# Mutations in a minibinder against glutathione S-transferase YfcF

Target, glutathione S-transferase YfcF: MKLIIGNKNYSSWSLRGWLAAKQSGLGFEELTVDIAGEDWEARKREDGEFQPSAGKVPLLWDGETVIWDSLAIMEYLADKVGRDRFWPKDDTARGMARAMVAEMHSSYLPLRRECPMNIRRQVEGHSVSEECRQDIIRILTLWAEARARFGAGGPFLFGTFGAADIFYAPIVSRFLTYGVNVPGFAQAYMQAVWEHDWMVQWREASEAEEWTISAYEEVADA

Starting binder: MSSSSSPRNVKMHIERHGPDRFLVALIAENGNIYSAGVFTYDSDTNELTVLSSDDDFPLDDDFLDLLRSKLREMIDEDEDSVEFKVKL

Predicted complex (target, then binder):
């Protein structure tokens, strides 16, 4: 399999796709592209490898099968390796995990705009809108419920690392970069995600990445 | 602890998530959540239990009495979310 991803420091969608590929246990090659690079528009049109998604990342090639969108990639991989690799076995836990993943996938625009993923950076005194603060409260409420009801088996949202943690890992990075204070249970969860071996690999790759995206840095500078 | 006695003018946001579970967030003037805690509250016994909190989340008796009063009010009014100014 081949996974095409964007800038590791900035692309939250790429992080989710990459974590899904790692969680699958399947071997894959990765290609990292600068989605803000001057040549990217030309590469998207000229290289047939990027055409099916119109250059959107992440993009998975599995032989002739092409999958784009991080949630679609994760569910494709779950079908290949077994649902229980990604999702809780218990129906009630799995129902909540799927709802949380779908909500992350389709929501939190204020948070995503005001606190863009920037793994290398730490920001002091960052201000957020009322709408962004409501997103943060919603996320913390969901984390509290998952941990309280289903988290006993380990340090992750539903105990073991799975689909919900994959989808909320970029949120963990946003909270760390912009100094969002959280309750102790959420501090413990965020630390478990941030210290996960795959997250450490992604963080190290982000530190080594020389690319910058001015728009993301301008949000942190404001 | 060498805690400051300087009061803060902050907003408190309380989000109910279950019959007796609550997220309590303290919001700075710039709109950022600077501290939060998760509580259970039994309105029949007036018992408040801290499930988790930030190290700097207030847990003194005056604050917990305020919190019990607000959580009882939320239960009695069947409110899932409230936000109000407090002085800490």
């Amino acid at each position: 399999m081949k996974l095409i991803i964007g800038n590791k420091n900035y692309s939250s969608w790429s992080l989710r796709g990459w974590l899904a590929a790692k969680q699958s246990g399947l071997g894959f090659e990765e290609l990292t592209v600068d989605i803000a690079g001057e040549d990217w528009e030309a590469r998207k049109r000229e290289d047939g490898e990027f055409q099916p998604s119109a250059g959107k990342v992440p993009l998975l090639w599995d032989g002739e099968t092409v999958i784009w969108d991080s949630l679609a990639i994760m569910e494709y991989l779950a079908d290949k390796v077994g649902r229980d690799r990604f999702w809780p076995k218990d129906d009630t836990a799995r129902g909540m995990a799927r709802a949380m993943v779908a909500e992350m996938h389709s929501s939190y625009l204020p948070l995503r705009r005001e606190c863009p993923m920037n793994i290398r950076r730490q920001v002091e005194g960052h201000s957020v809108s009322e709408e962004c603060r409501q997103d943060i409260i919603r996320i913390l409420t969901l984390w509290a419920e998952a941990r309280a009801r289903f988290g006993a088996g380990g340090p992750f949202l539903f105990g073991t690392f799975g689909a919900a943690d994959i989808f909320y890992a970029p949120i963990v990075s946003r909270f760390l970069t912009y100094g969002v204070n959280v309750p102790g249970f959420a501090q413990a969860y965020m630390q478990a995600v941030w210290e996960h071996d795959w997250m450490v690999q992604w963080r190290e790759a982000s530190e080594a990445e020389e690319w910058t995206i001015s728009a993301y840095e301008e949000v942190a500078d404001a | 602890m060498s805690s400051s006695s300087s009061p803060r003018n902050v907003k408190m946001h309380i989000e109910r998530h279950g019959p007796d579970r609550f997220l309590v967030a303290l919001i700075a003037e710039n709109g950022n959540i600077y501290s939060a805690g998760v509580f259970t509250y039994d309105s029949d016994t007036n018992e408040l239990t801290v499930l988790s909190s930030d190290d700097d989340f207030p847990l003194d008796d005056d604050f917990l009495d305020l919190l019990r009063s607000k959580l009882r009010e939320m239960i009695d009014e069947d409110e899932d979310s409230v936000e109000f100014k407090v002085k800490l």

Every structure and binding effect described here is computed rather than measured.

## 1. Tryptophan in place of Ile27

With tryptophan in place of Ile27, predicted binding is far weaker than for the starting binder, which serves as the template. Ile27, on the binder's second strand, rests against the target's helical Arg133. The variant cannot be placed reliably on the target, which suggests that an indole ring is too large for this space.

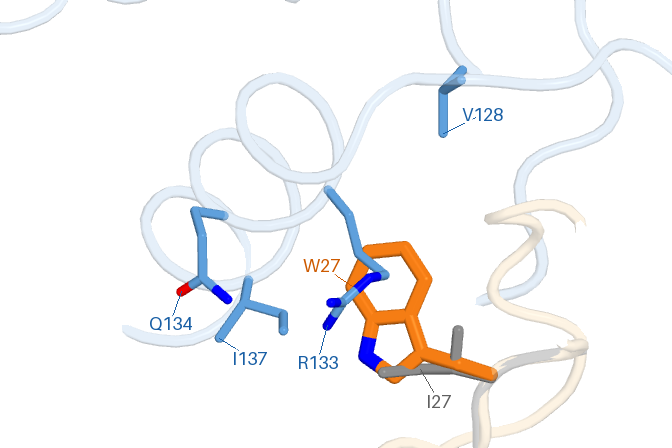
Tryptophan (orange) in place of Ile27 (gray), overlaid on the template's pose, with target Val128, Arg133, Gln134 and Ile137 in blue. Here and below, any dashes link polar atoms that lie close in one sampled model; the text goes by what most predictions agree on, which may be fewer bonds.

## 2. Threonine in place of Lys11

Threonine in place of Lys11 is predicted to be a neutral mutation. The first-strand lysine holds a positive charge near target Arg133, whereas threonine makes no lasting contact. Binder Ile33 gains a backbone hydrogen bond to target Asn181. The charge repulsion apparently costs little, and the template keeps its lysine.

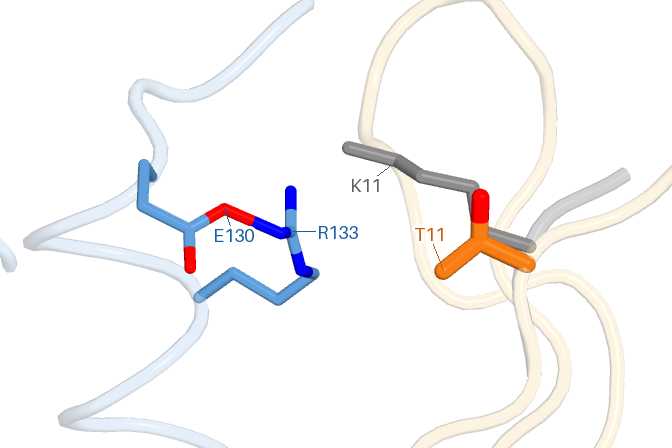
Threonine in place of Lys11, with target Glu130 and Arg133.

## 3. Aspartate in place of Asn30, alanine in place of Ser53

Carrying both mutations, the binder is expected to attach about as firmly as the template. Loop position 30 still grazes target Ser127 and Val128, and fourth-strand position 53 stays at the edge of target Gly184. Binder Ala25 gains packing with target Ile137, and binder Ile33 a backbone hydrogen bond to target Asn181, without evident benefit. The template stands.

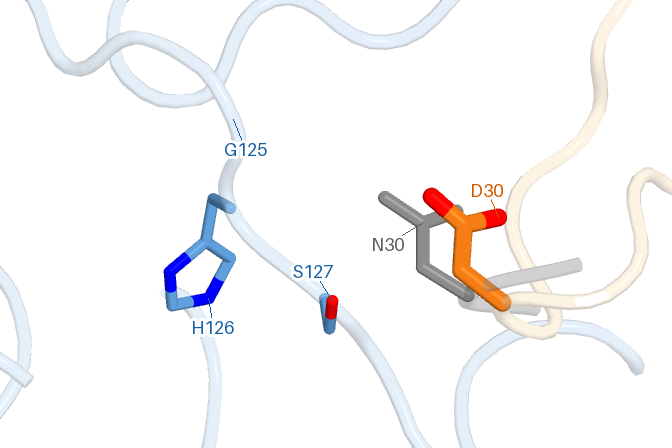
Aspartate in place of Asn30, with target Gly125, His126 and Ser127.

## 4. Glutamate in place of Ile33, valine in place of Ser52

Following these mutations, the binder is predicted to bind far more weakly. In the template, loop residue Ile33 nestles among target Arg133, Ile136 and Ile137, while fourth-strand Ser52 touches target Phe185 and hydrogen-bonds to its backbone. No dependable complex emerges for the variant. Burying a charge or losing the serine hydroxyl could each be responsible.

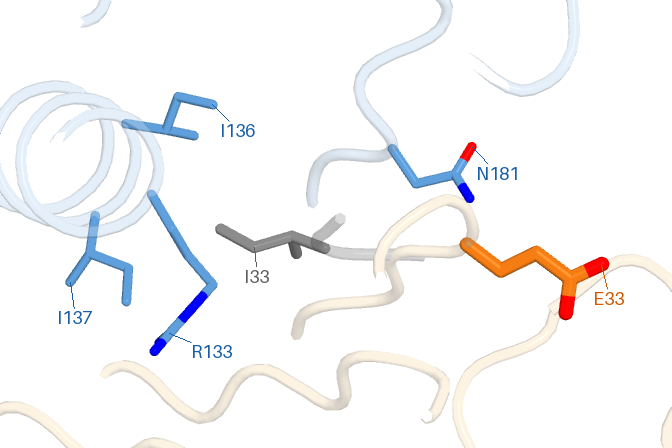
Glutamate in place of Ile33, overlaid on the template's pose, with target Arg133, Ile136, Ile137 and Asn181.

## 5. Leucine in place of Ser35, isoleucine in place of Ala36

The modelled effect of this pair is to reduce binding sharply. On the binder's third strand, Ser35 skims target Asn181 and Ala36 lies against target Pro183. The variant's position is uncertain, but the strand may run too close to this target loop to admit one or both larger side chains.

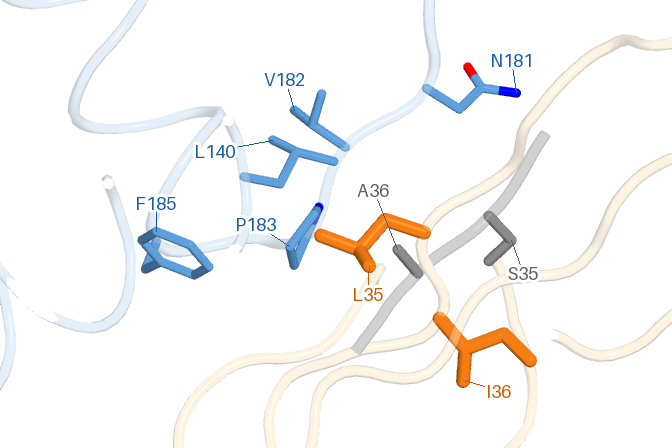
Leucine and isoleucine in place of Ser35 and Ala36, overlaid on the template's pose, with target Leu140, Asn181, Pro183 and Phe185.

## 6. Phenylalanine in place of Lys11, alanine in place of Ile27

Together, these mutations are predicted to leave the binder holding much less tightly. Both original residues sit by target Arg133, and the new contacts cannot be assigned. Since position 11 tolerates threonine, lost packing from Ile27 is a plausible cause, although the added aromatic ring may also interfere.

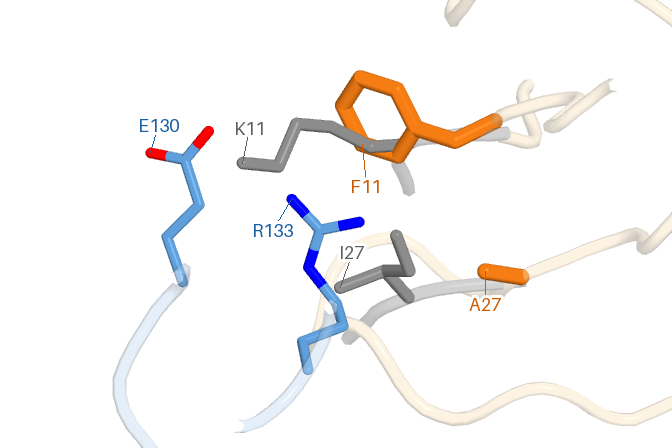
Phenylalanine in place of Lys11 and alanine in place of Ile27, with target Glu130 and Arg133.

## 7. Lysine in place of His17

Computed binding is weaker with lysine in place of His17. The first-strand histidine leans on Thr141 and Glu145 of the target helix. Lysine could in principle pair with that glutamate, yet the design settles into no clear arrangement. The compact ring may fit better than a flexible charged chain.

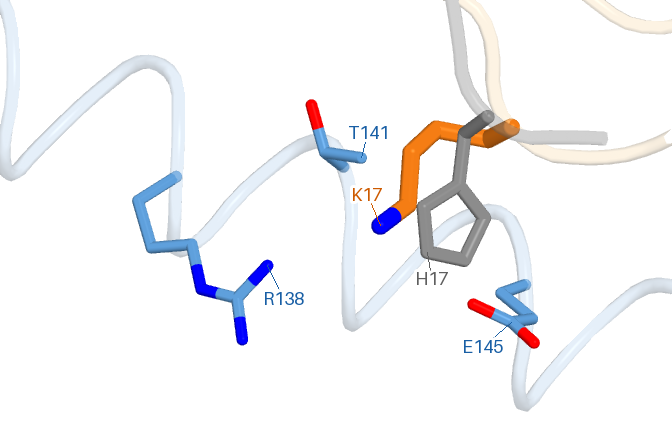
Lysine in place of His17, with target Arg138, Thr141 and Glu145.

## 8. Glutamate in place of Arg21, tyrosine in place of Ser52

This design is predicted to be a worse binder. Second-strand Arg21 forms a salt bridge with target Glu145, which glutamate would tend to repel. Tyrosine is probably too long to reproduce serine's bond to the backbone of target Phe185. With two mutations and no trustworthy structure, neither explanation can be singled out.

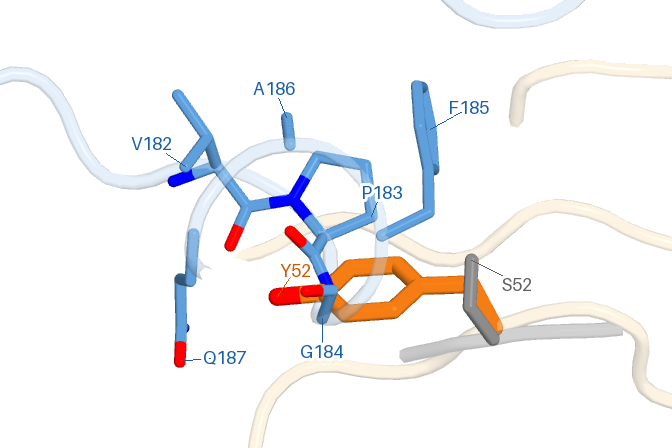
Tyrosine in place of Ser52, overlaid on the template's pose, with target Val182 through Gln187.

## 9. Aspartate in place of Asn32

With aspartate in place of Asn32, the binder is expected to attach less firmly. This loop asparagine hydrogen-bonds to the backbone of target His126 and Val128, while the variant's contacts are unresolved. Aspartate has a similar shape but lacks the amide hydrogens, so hydrogen-bond donation probably matters here.

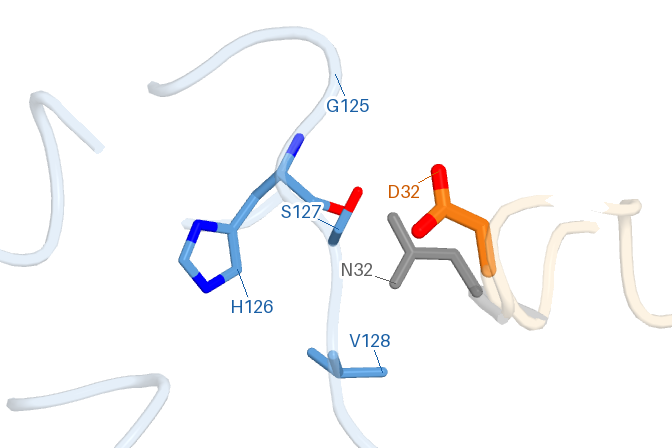
Aspartate in place of Asn32, overlaid on the template's pose, with target Gly125 through Val128.

## 10. Tryptophan in place of Gly31

Once tryptophan takes the place of Gly31, the binder is predicted to bind much more weakly. The loop glycine brushes target Val128 and Arg133, and no convincing fit appears for the variant. The ring may crowd the target, or the loop may need backbone angles that favor glycine.

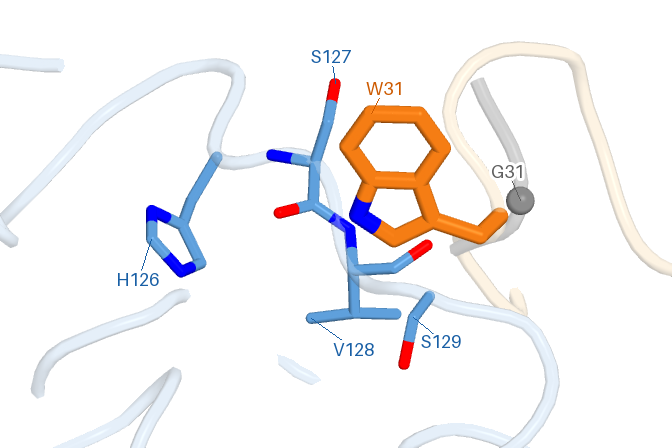
Tryptophan in place of Gly31, overlaid on the template's pose, with target His126 through Ser129.

## 11. Valine in place of Leu51

What valine in place of Leu51 does to predicted binding is improve it. Neither side chain, on the fourth strand, keeps contact with the target. Elsewhere, binder Gly31 and Ile33 gain backbone hydrogen bonds to target Arg133 and Asn181 respectively, and Ile33 loses its packing against target Ile137. The effect is presumably indirect. This design becomes the template.

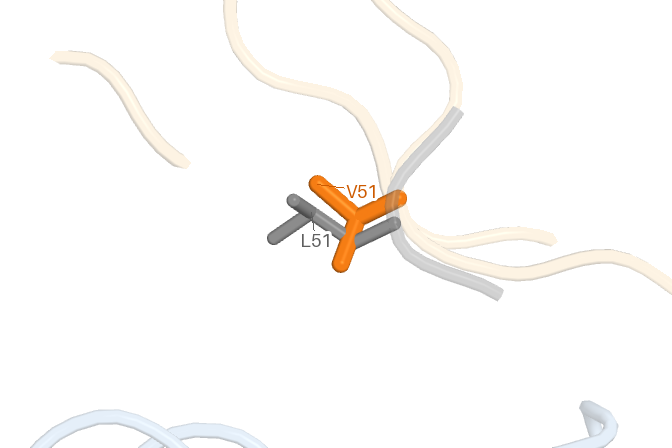
Valine in place of Leu51, with no target residue near enough to show.

## 12. Phenylalanine in place of His13, serine in place of Ile27

These mutations are expected to leave the binder far less tightly bound. In the template, first-strand His13 meets target Ile137, and binder Ile27 meets target Arg133. The variant has no well-defined placement. Serine probably supplies too little nonpolar surface, as alanine may in design 6, but phenylalanine could share the blame.

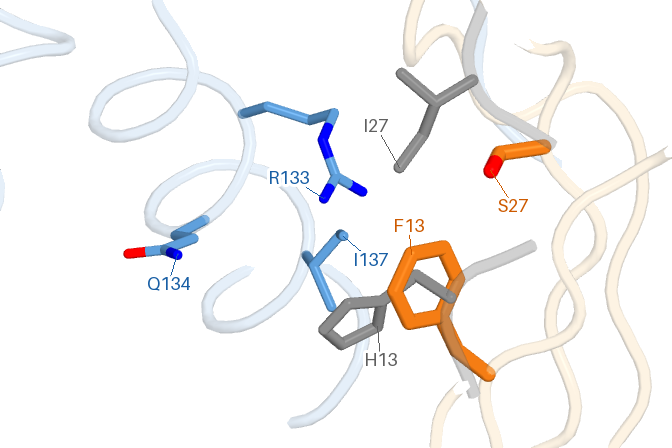
Phenylalanine in place of His13 and serine in place of Ile27, with target Arg133, Gln134 and Ile137.

## 13. Leucine in place of Ala25, aspartate in place of Glu83

Modelled binding after these mutations is far weaker. Second-strand Ala25 fits against target Ile137, whereas leucine only skims it and target Thr141. The shorter aspartate loses the salt bridge between binder Glu83 and target Arg133. The binder shifts, gaining contacts with target Thr141, Ala144 and Glu145 while giving up others with target Arg133, Ile137 and Leu140. Either mutation could drive the displacement.

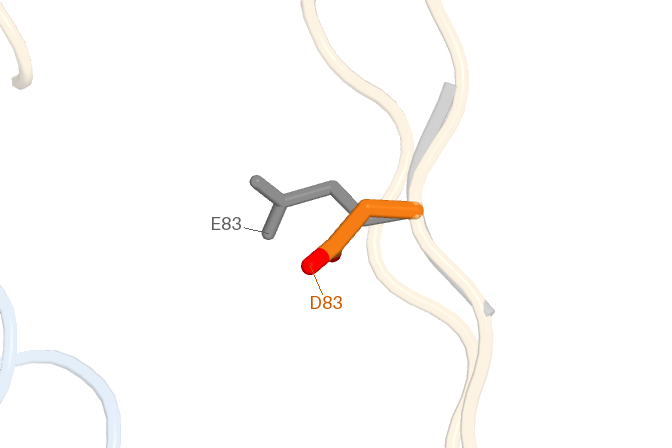
Aspartate in place of Glu83, with the template overlaid on the new pose and no target residue near enough to show.

## 14. Leucine in place of Gly18, alanine in place of Ser53

This pair gives what is predicted to be a better binder. First-strand Gly18 hardly reaches target Glu145, but leucine lies against target Arg149. Ala53 remains peripheral, while binder Leu23, Val38 and Ser52 gain packing with target Thr141, Pro183 and Gly184 respectively. Leucine's added surface plausibly helps, though neither mutation is tested alone. Both enter the template.

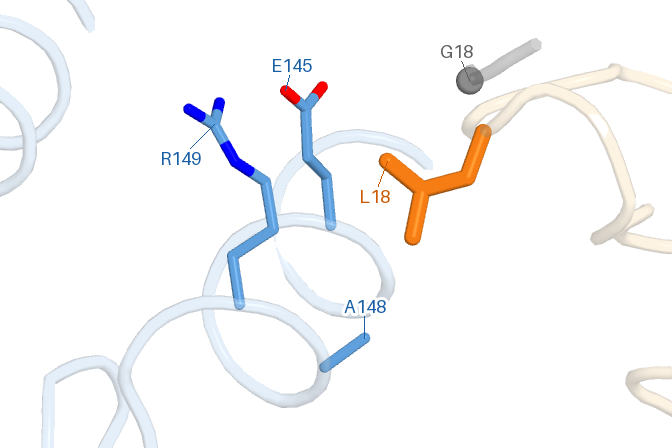
Leucine in place of Gly18, with target Glu145, Ala148 and Arg149.

## 15. Aspartate in place of Asn32 on the current template

Carrying aspartate in place of Asn32, this binder is expected to attach far less firmly. Here the asparagine bonds to the backbone of target His126 and Tyr178. Aspartate instead rests against target Asn181, the binder moves, and binder Ile33 loses its backbone hydrogen bond to that residue. As in design 9, the site seems to need a donor.

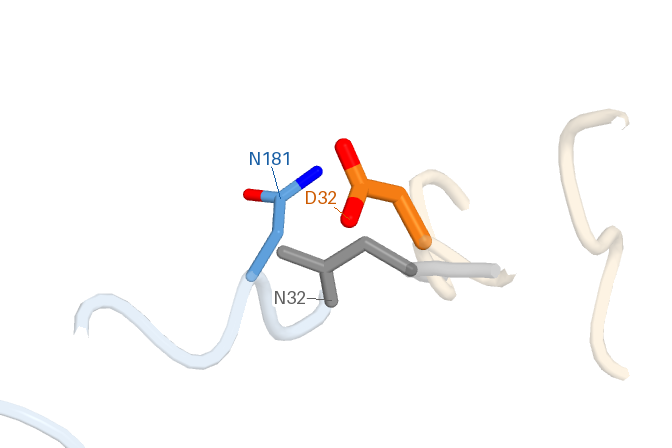
Aspartate in place of Asn32, with target Asn181 and the template overlaid on the new pose.

## 16. Aspartate in place of Asn30

With aspartate in place of Asn30, the binder is predicted to bind more strongly. In this template, the asparagine hydrogen-bonds to target His126 and Val128 and touches target Ser127, yet aspartate keeps no stable contact. The contacts do not explain the gain, and the neutral result in design 3 suggests a dependence on context. The mutation is carried forward.

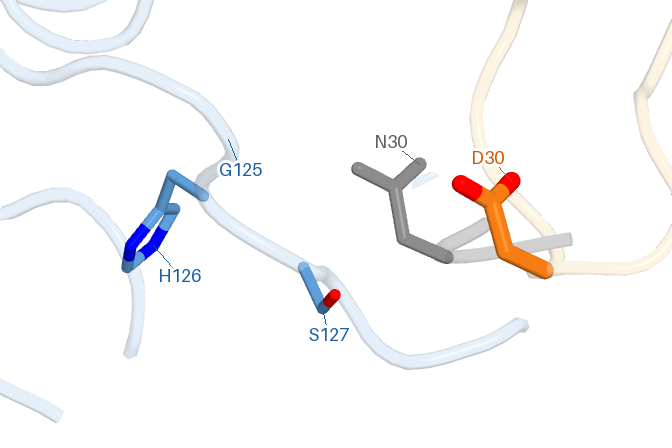
Aspartate in place of Asn30, with target Gly125, His126 and Ser127.

## 17. Leucine in place of Tyr34

Relative to the template, leucine in place of Tyr34 greatly reduces computed binding. The third-strand tyrosine makes a backbone hydrogen bond to target Asn181, which leucine merely grazes. Binder Leu18 gains contact with target Glu145, but packing is lost at target Thr141, Ala148 and Pro183. The aromatic side chain may help hold the strand in position.

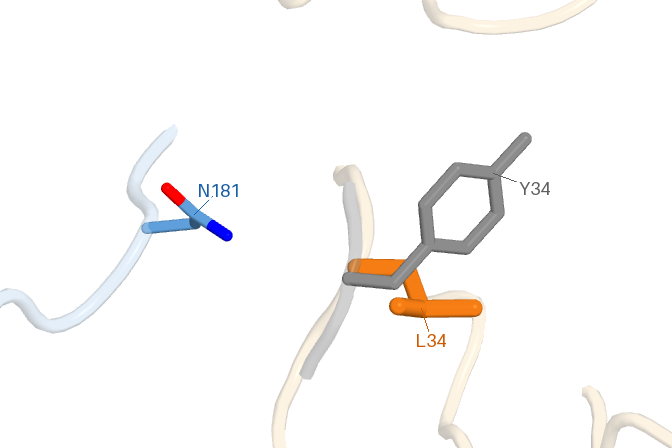
Leucine in place of Tyr34, with target Asn181.

## What the predictions favor

Design 16 is the best overall and is predicted to bind far better than the starting binder, with a confidently modelled interface. It carries leucine in place of Gly18, aspartate in place of Asn30, valine in place of Leu51 and alanine in place of Ser53.

Final binder: MSSSSSPRNVKMHIERHLPDRFLVALIAEDGNIYSAGVFTYDSDTNELTVVSADDDFPLDDDFLDLLRSKLREMIDEDEDSVEFKVKL

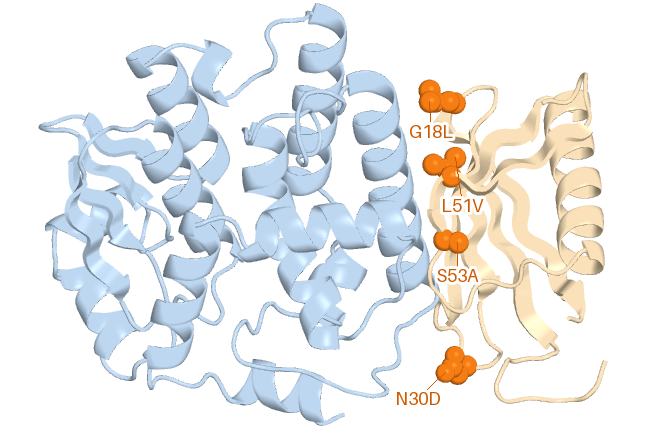
The final complex, with the target in pale blue, the binder in pale orange and the mutated side chains as orange spheres.

Along the target helix from Arg133 to Arg149, the predictions favor closely fitted binder side chains: isoleucine at 27, histidine at 17 and probably leucine at 18. Binder His13, Glu15, Arg21, Leu23, Ala25, Ile33 and the salt-bridging Glu83 complete this surface, although their individual contributions are untested.

Toward the target stretches around His126 and Asn181, they favor a binder that preserves hydrogen bonds involving the backbone, with glycine at 31, an amide donor at 32 and tyrosine at 34. Paired mutations also point, less firmly, to small residues at 35 and 36 and serine at 52. Valine at 51 and, in the later template, aspartate at 30 are favored without steady target contact.

The predictions argue against bulky rings at binder positions 27 and 31, lysine at 17, a carboxylate at 32 and leucine at 34, and more tentatively against a small residue at 27 or a negative charge at 21 or 33.